# Mutating a nanobody against a bacterial prolyl isomerase

The target was a bacterial peptidyl-prolyl cis-trans isomerase: MPCTEKTGCRWITTSSASIDPAVITTSSGLQYVDLVVGLGVPVAAGQTVSVHYVGSRQNGDVFDTSLTRGTPFEFTLGQGHVIQGFDEGVVGMRVGGRRRLNIPADMAYAPNPPGGAPGGPLVFDVQLLKFW

The starting binder was a nanobody: QVQLVESGGGLVQAGGSLRLSCAASGRTISSYTVGWFRQAPGKERESVAAIIPIGDRTHYADSVKGRFTISRDNSKNTVYLQMNSLKPEDTAVYYCAAGRRLSYYDEDAYDYWGQGTQVTVSS

Computed backbone of the complex, before any changes:
């Protein structure tokens, strides 16, 4: 099910600076684009973040989101408490920013072969609300 | 749909061992994160351990590290929790859960839950 206003998915309005996105590919194979560039210092591994997110399969089907729950998700970066691509992909965001992560399957739930669960690459949109 | 059934609980003396099983049916769980949670009387349910599909990586609560081992046998569609050096404070109802969401330790990240199995550790 796509994440839309009709399904209750609304991003938090924040102060930000917008730029034309460029796709970055990291050495791990993670790809990302900053849809909205935030302000201030970038967040680093070891810091605790508060985020909203929408996780979807490549066909657009949402499988997980904080937006419909209405409460931001908090976690400490680099602790292995979330899927690897998300743990890596949030590093370097700035408050108010929104980033799209294209996470290869081997950095998500499973490098899944055909015939079972789809396991394939995932897309996450992440909004960084604050960190400490 | 996934159904999870825990087994292997019981009464054991402190210092003893138990092995819990979480048998899944309805579909294979090889691509799911499987977590064990426990709830002691009067306490909130807490994460104990999780095994994630990529490389069968594991995560443990600090209170059980070095004593508990989570493992997966995909041929039996089953996840195990080996509990060694048990202490009275490990007394709780143990639940297994399966999910494919962002977080490995939050209850909200798990879509399917078993009914629980009681573990009682006597001094």
């Amino acid at each position: 099910m796509p994440c839309t206003e009709k399904t209750g998915c609304r991003w938090i309005t924040t102060s930000s600076a917008s730029i034309d996105p460029a796709v970055i590919t990291t050495s791990s194979g993670l790809q990302y684009v900053d849809l909205v560039v935030g302000l201030g210092v970038p967040v680093a591994a070891g810091q605790t973040v508060s985020v909203h997110y929408v996780g979807s399969r490549q066909n657009g089907d949402v499988f997980d989101t904080s937006l419909t729950r209405g409460t931001p998700f908090e976690f400490t970066l680099g602790q292995g408490h979330v899927i690897q691509g998300f743990d890596e992909g949030v590093v370097g965001m700035r408050v108010g920013g929104r980033r799209r992560l294209n996470i290869p399957a081997d950095m998500a739930y499973a490098p899944n072969p055909p015939g079972g669960a789809p396991g394939g690459p995932l897309v996450f949109d992440v909004q960084l609300l604050k960190f400490w | 749909q996934v159904q999870l059934v825990e087994s292997g609980g019981g009464l054991v003396q402190a210092g003893g061992s138990l092995r819990l099983s979480c048998a899944a049916s309805g579909r294979t769980i090889s691509s799911y994160t499987v977590g064990w949670f426990r709830q002691a009387p009067g306490k909130e349910r807490e994460s104990v351990a999780a095994i994630i599909p990529i490389g069968d990586r594991t995560h443990y609560a600090d209170s059980v590290k070095g004593r508990f081992t989570i493992s997966r046998d995909n041929s039996k569609n089953t996840v195990y929790l080996q509990m060694n050096s048990l202490k009275p404070e490990d007394t709780a109802v143990y639940y297994c859960a399966a999910g494919r969401r962002l977080s490995y330790y939050d209850e909200d990240a798990y879509d399917y839950w078993g009914q629980g199995t009681q573990v009682t550790v006597s001094s």

The site centred on a hydrophobic pocket lined by the target's Tyr53, Phe73, Val82, Ile83, Phe86 and Phe124, with His81 and Tyr109 nearby. The nanobody's CDR3 loop reached into it, while CDR2 lay against target Tyr109. Numbering runs sequentially along each chain, without an antibody scheme. Every structure and binding outcome here was computed, and none was measured.

## Round 1

We begin in the binder's CDR3, with aspartate 106 to glutamate and alanine 109 to serine. Asp106 only grazed target Phe73, and Ala109 had no lasting contact.

The pair ranked higher than the start and became the running best. Glu106 rested against Phe73, and binder Arg100 gained packing against target Tyr109, while Ser109 stayed clear. Glutamate's longer reach may have helped, but neither mutation was tested alone.

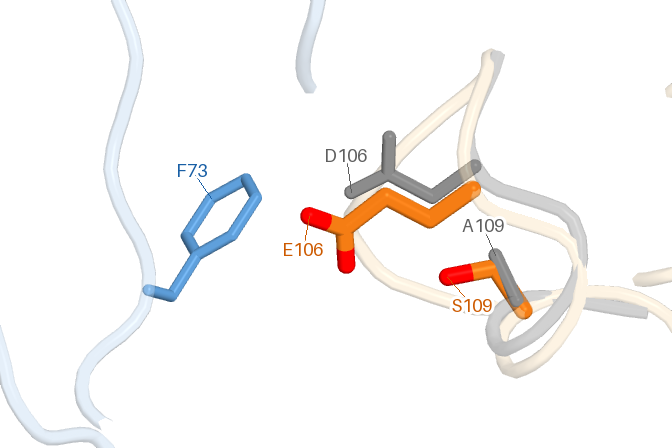
Aspartate 106 to glutamate and alanine 109 to serine with target Phe73; old side chains are gray, new ones orange and target residues blue. Here and below, any dashes link polar atoms that lie close in one sampled model; the discussion ignores those that don't recur across predictions.

## Round 2

Next came serine 103 to histidine and glutamate 106 to phenylalanine, at CDR3 positions that both leaned on target Phe73.

This variant came out far behind in the prediction and could not be placed reliably on the target. Two added rings may have crowded Phe73, though either alone could have been responsible.

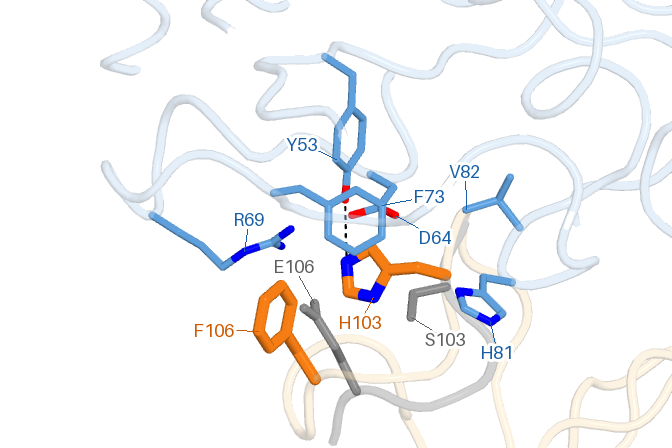
Serine 103 to histidine and glutamate 106 to phenylalanine, with target Arg69, Phe73 and His81.

## Round 3

Leucine 102 to glutamine changed the CDR3 residue that touched the whole pocket lining. Its backbone also hydrogen-bonded to target Asp64 and Ile83.

By the model, the variant was less likely to bind, and its position was uncertain. Burying a polar amide among hydrophobic side chains probably cost interactions with water that the pocket could not replace.

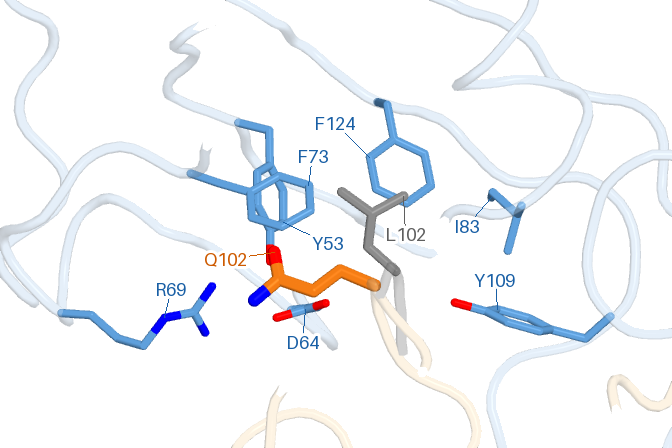
Leucine 102 to glutamine, overlaid on the earlier pose, with target Tyr53, Phe73, Ile83 and Phe124.

## Round 4

Further along CDR3, aspartate 108 to arginine reversed the charge of a residue lying against target Arg69.

The mutation was predicted to stabilize the complex and was kept. Arg108 still lay against Arg69, putting like charges close together, so this contact did not explain the gain. A new hydrogen bond from binder Arg100 to the backbone of target Pro118 may have contributed.

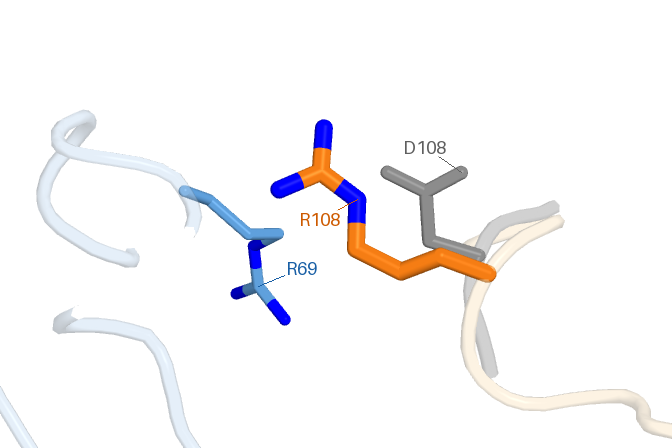
Aspartate 108 to arginine beside target Arg69.

## Round 5

Leucine 102 to phenylalanine put an aromatic ring where leucine had nestled among target Ile83, Phe124 and their pocket neighbours.

The design ranked far lower than the running best, with no dependable binding arrangement. Hydrophobic character was apparently not enough: a larger, flat ring may not fit a space that accepts branched leucine.

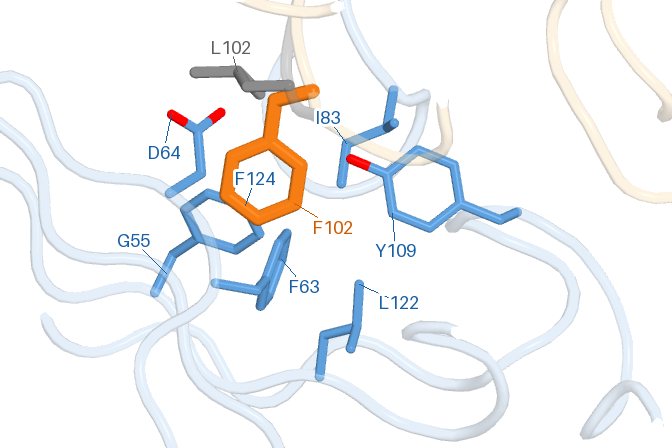
Leucine 102 to phenylalanine, overlaid on the earlier pose, with target Phe63, Ile83, Tyr109 and Phe124.

## Round 6

Tyrosine 105 to leucine removed a CDR3 side chain that touched target Phe73 and His81 and hydrogen-bonded to the backbone of Glu74.

The prediction came out about level, and the running best kept its tyrosine. Leu105 retained only the His81 contact, suggesting that the other interactions added little or that leucine compensated for them.

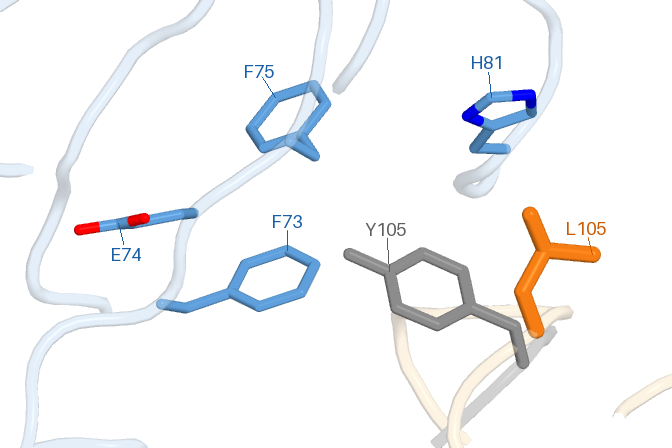
Tyrosine 105 to leucine, with target Phe73, Glu74 and His81.

## Round 7

This round combined arginine 27 to leucine in CDR1 with leucine 102 to tyrosine. Arg27 had touched target Gly115 and hydrogen-bonded to its backbone, while Leu102 occupied the pocket.

The combination was far inferior by the score and yielded no trustworthy pose. Tyrosine plausibly met the same obstacle as phenylalanine, although the loss of Arg27 could not be assessed separately.

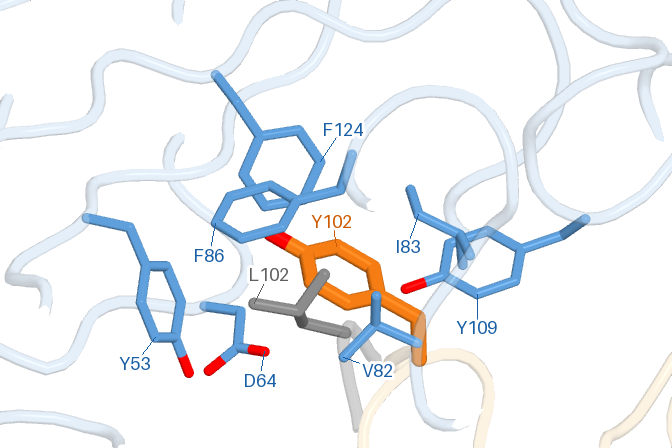
Leucine 102 to tyrosine, overlaid on the earlier pose, with target Tyr53, Ile83, Phe86 and Phe124.

## Round 8

Serine 103 to alanine took a hydroxyl group off CDR3 where it met target Phe73.

The variant came out far ahead in the prediction and became the running best. Ala103 kept that contact, and binder Ile52 gained packing against target His81 and Val82. Binder Arg27 left target Gly115 to hydrogen-bond with the backbone of Pro114, and binder Ile54 lost touch with target Ala108. A methyl group probably suited the aromatic surface better than a hydroxyl, which is costly to bury.

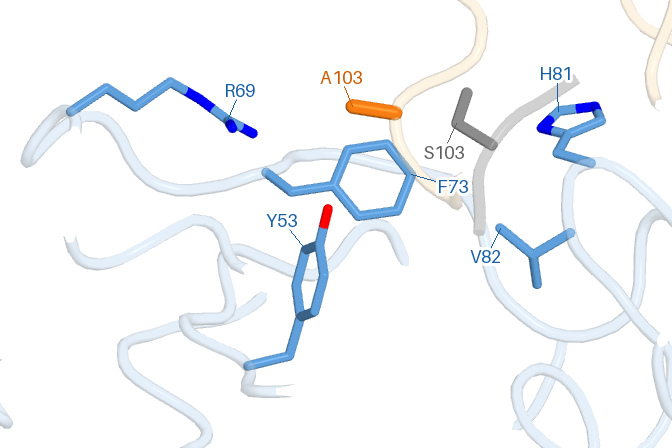
Serine 103 to alanine, with target Tyr53, Phe73, His81 and Val82.

## Round 9

Serine 31 to tyrosine in CDR1 came with proline 53 to methionine in CDR2. Ser31 had just brushed target Tyr109, while Pro53 sat against it.

Together they were predicted to destabilize the complex greatly, and no reliable placement emerged. Extra bulk near Tyr109 or the loss of proline's rigidity could have been the cause.

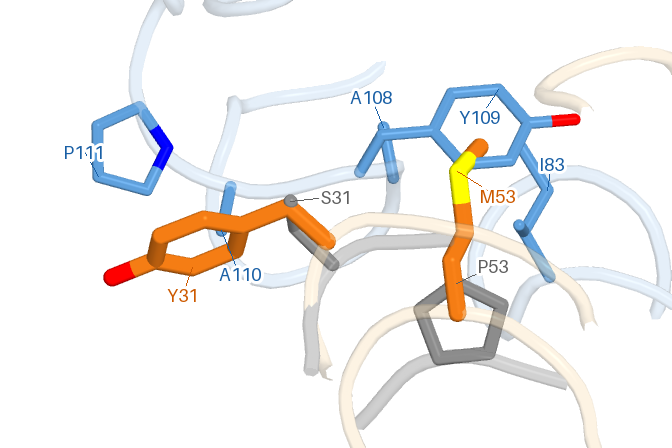
Serine 31 to tyrosine and proline 53 to methionine, overlaid on the earlier pose, around target Tyr109.

## Round 10

The next pair was isoleucine 54 to glycine in CDR2 and arginine 100 to glutamine in CDR3. Ile54 had contacted target Asp106 and Ala110. Arg100 had touched target Tyr109, Pro113 and Pro118, hydrogen-bonding to the backbone of the last.

This design ranked higher, and both mutations were carried forward. Gly54 made no persistent contact, while Gln100 lay against Tyr109 and Pro118 and hydrogen-bonded to Tyr109 through its own backbone. Smaller side chains may have let the loops settle, but the credit could not be divided.

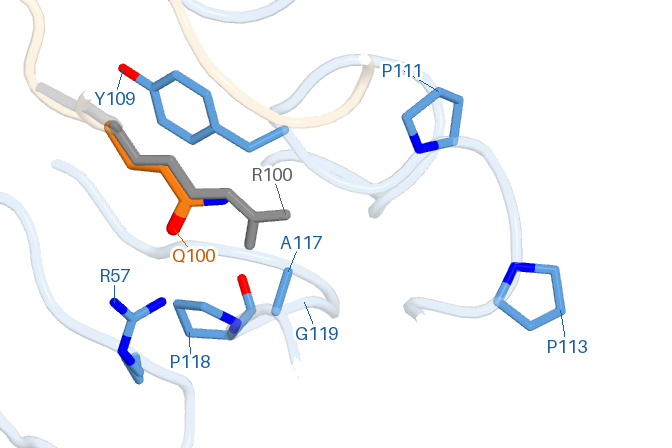
Arginine 100 to glutamine, with target Tyr109, Pro113 and Pro118.

## Round 11

Now consider arginine 57 to proline in the binder's CDR2. The arginine lay along target Gly80 and Gln84, hydrogen-bonded to the backbone of Val82 and formed a salt bridge with Asp87.

Binding became far less likely, by the model, and the pose was unresolved. Proline could supply neither polar interaction and may also have distorted the backbone.

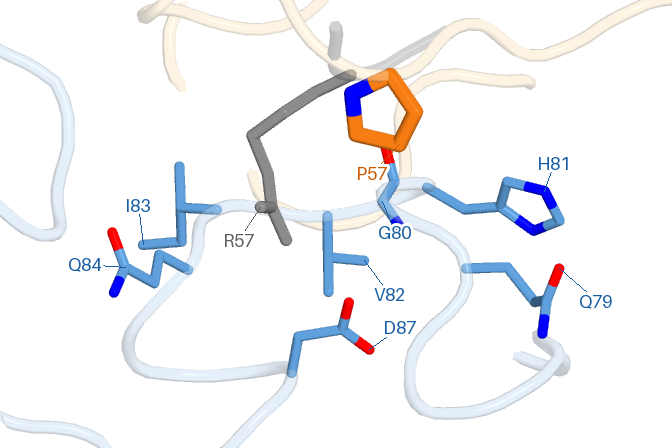
Arginine 57 to proline, overlaid on the earlier pose, with target Val82, Gln84 and Asp87.

## Round 12

Arginine 57 to leucine was paired with threonine 58 to asparagine. Beside the arginine and its salt bridge, binder Thr58 had only skimmed target Gln79, Gly80 and His81.

The pair ranked far lower, and the binder shifted. Leu57 scarcely reached Gly80, Asn58 held no contact, and binder Ile52 and His59 lost their packing against target Ile83 and His81, respectively. Losing arginine's polar interactions was a plausible cause, though Asn58 may have contributed.

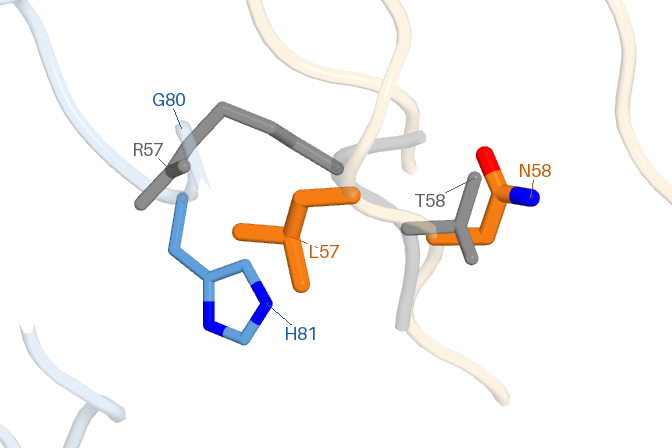
Arginine 57 to leucine and threonine 58 to asparagine near target Gly80 and His81, with the old binder overlaid on the new pose.

## Round 13

Arginine 57 to lysine and alanine 103 to glycine changed the binder's partners for target Asp87 and Phe73, respectively.

By the score, the result was far inferior, with no convincing pose. Lysine kept the charge but lacked arginine's hydrogen-bonding geometry, while glycine removed a methyl group and added flexibility. Either could have accounted for the drop.

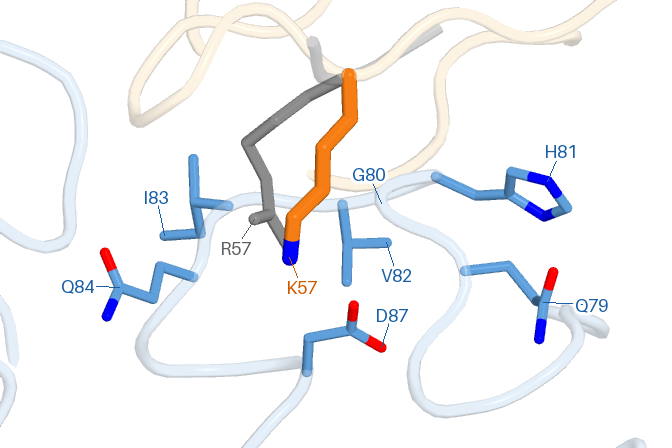
Arginine 57 to lysine, overlaid on the earlier pose, with target Val82, Gln84 and Asp87.

## Round 14

Arginine 57 to glutamine, on its own, put a shorter, neutral side chain where the binder had bonded to target Val82 and Asp87.

It fell far behind the running best in the prediction. Gln57 touched only target Gly80. Binder Ile52 lost target Ile83, although binder Ser31 gained target Ala110. This was the clearest sign that the position probably depended on arginine's reach and charge.

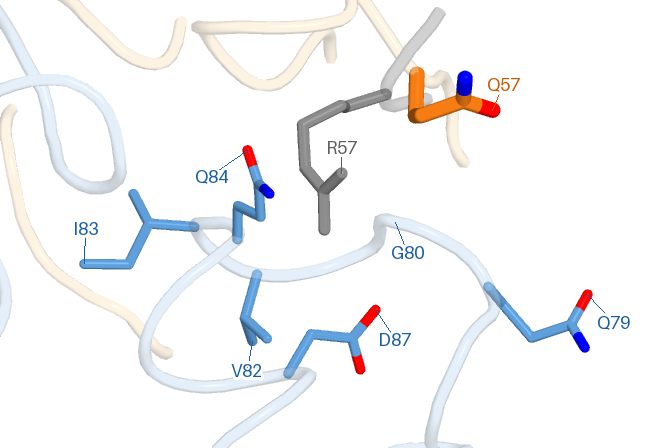
Arginine 57 to glutamine, with target Gly80, Val82 and Asp87.

## Round 15

Tyrosine 104 to arginine replaced a CDR3 ring that rested against target Phe73 and His81.

The mutation was predicted to destabilize the complex severely, leaving the binder without a well-defined position. A flexible, charged chain was presumably a poor substitute for a flat ring among those aromatic neighbours.

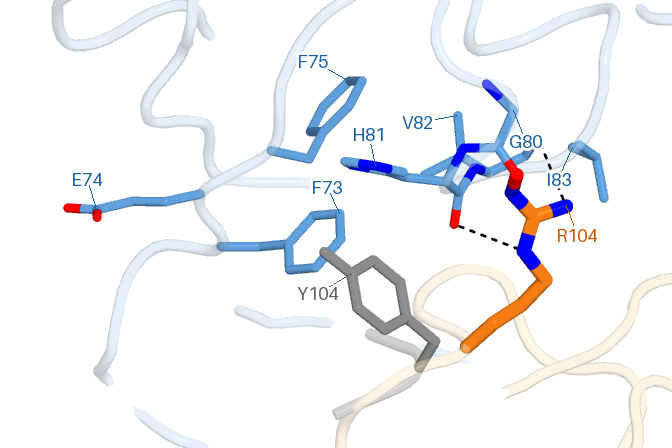
Tyrosine 104 to arginine, with target Phe73, Phe75 and His81.

## Round 16

In CDR1, arginine 27 to isoleucine accompanied tyrosine 32 to methionine. Arg27 by now lay against target Ala117, which Tyr32 touched only lightly.

The variant ranked about the same and was not adopted. Ile27 grazed target Pro114 and Met32 had no stable contact, suggesting that this edge of the interface contributed little.

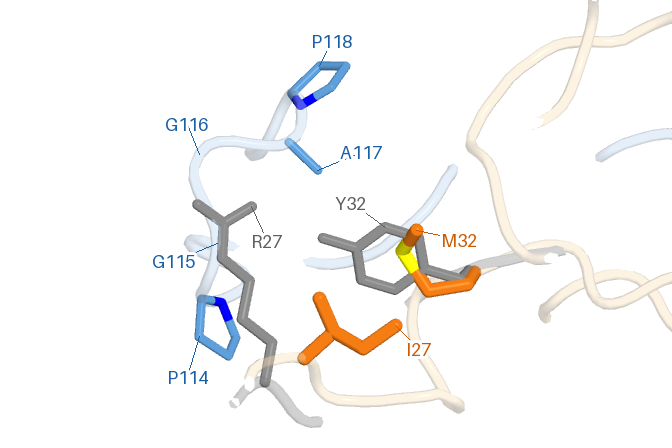
Arginine 27 to isoleucine and tyrosine 32 to methionine, beside target Pro114 through Pro118.

## What this target wants

The overall best came from round 10: QVQLVESGGGLVQAGGSLRLSCAASGRTISSYTVGWFRQAPGKERESVAAIIPGGDRTHYADSVKGRFTISRDNSKNTVYLQMNSLKPEDTAVYYCAAGQRLAYYEERSYDYWGQGTQVTVSS

It carried isoleucine 54 to glycine, arginine 100 to glutamine, serine 103 to alanine, aspartate 106 to glutamate, aspartate 108 to arginine and alanine 109 to serine. It ranked far higher than the start, with a confidently predicted interface in which binder Glu106 formed a salt bridge with target Arg69.

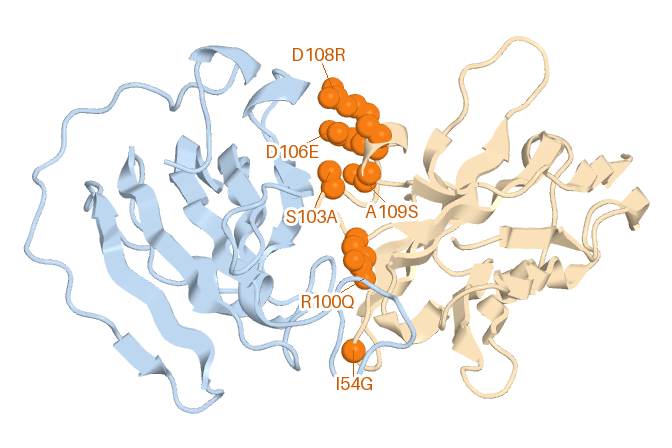
The whole final complex, with the target pale blue, the binder pale orange and side chains that differ from the start as orange spheres.

The predictions favored two anchors on the binder: a branched, hydrophobic leucine at 102 for the pocket, and an arginine at 57 to reach target Val82 and Asp87. Against target Phe73, they preferred a small, nonpolar alanine at 103 and an aromatic tyrosine at 104. Binder positions 27, 32 and 105 tolerated some change.

They argued against glutamine or an aromatic ring at 102, a neutral residue at 57 and arginine at 104. More tentatively, because those mutations came in pairs, they also disfavored extra bulk against the target's Phe73 or Tyr109.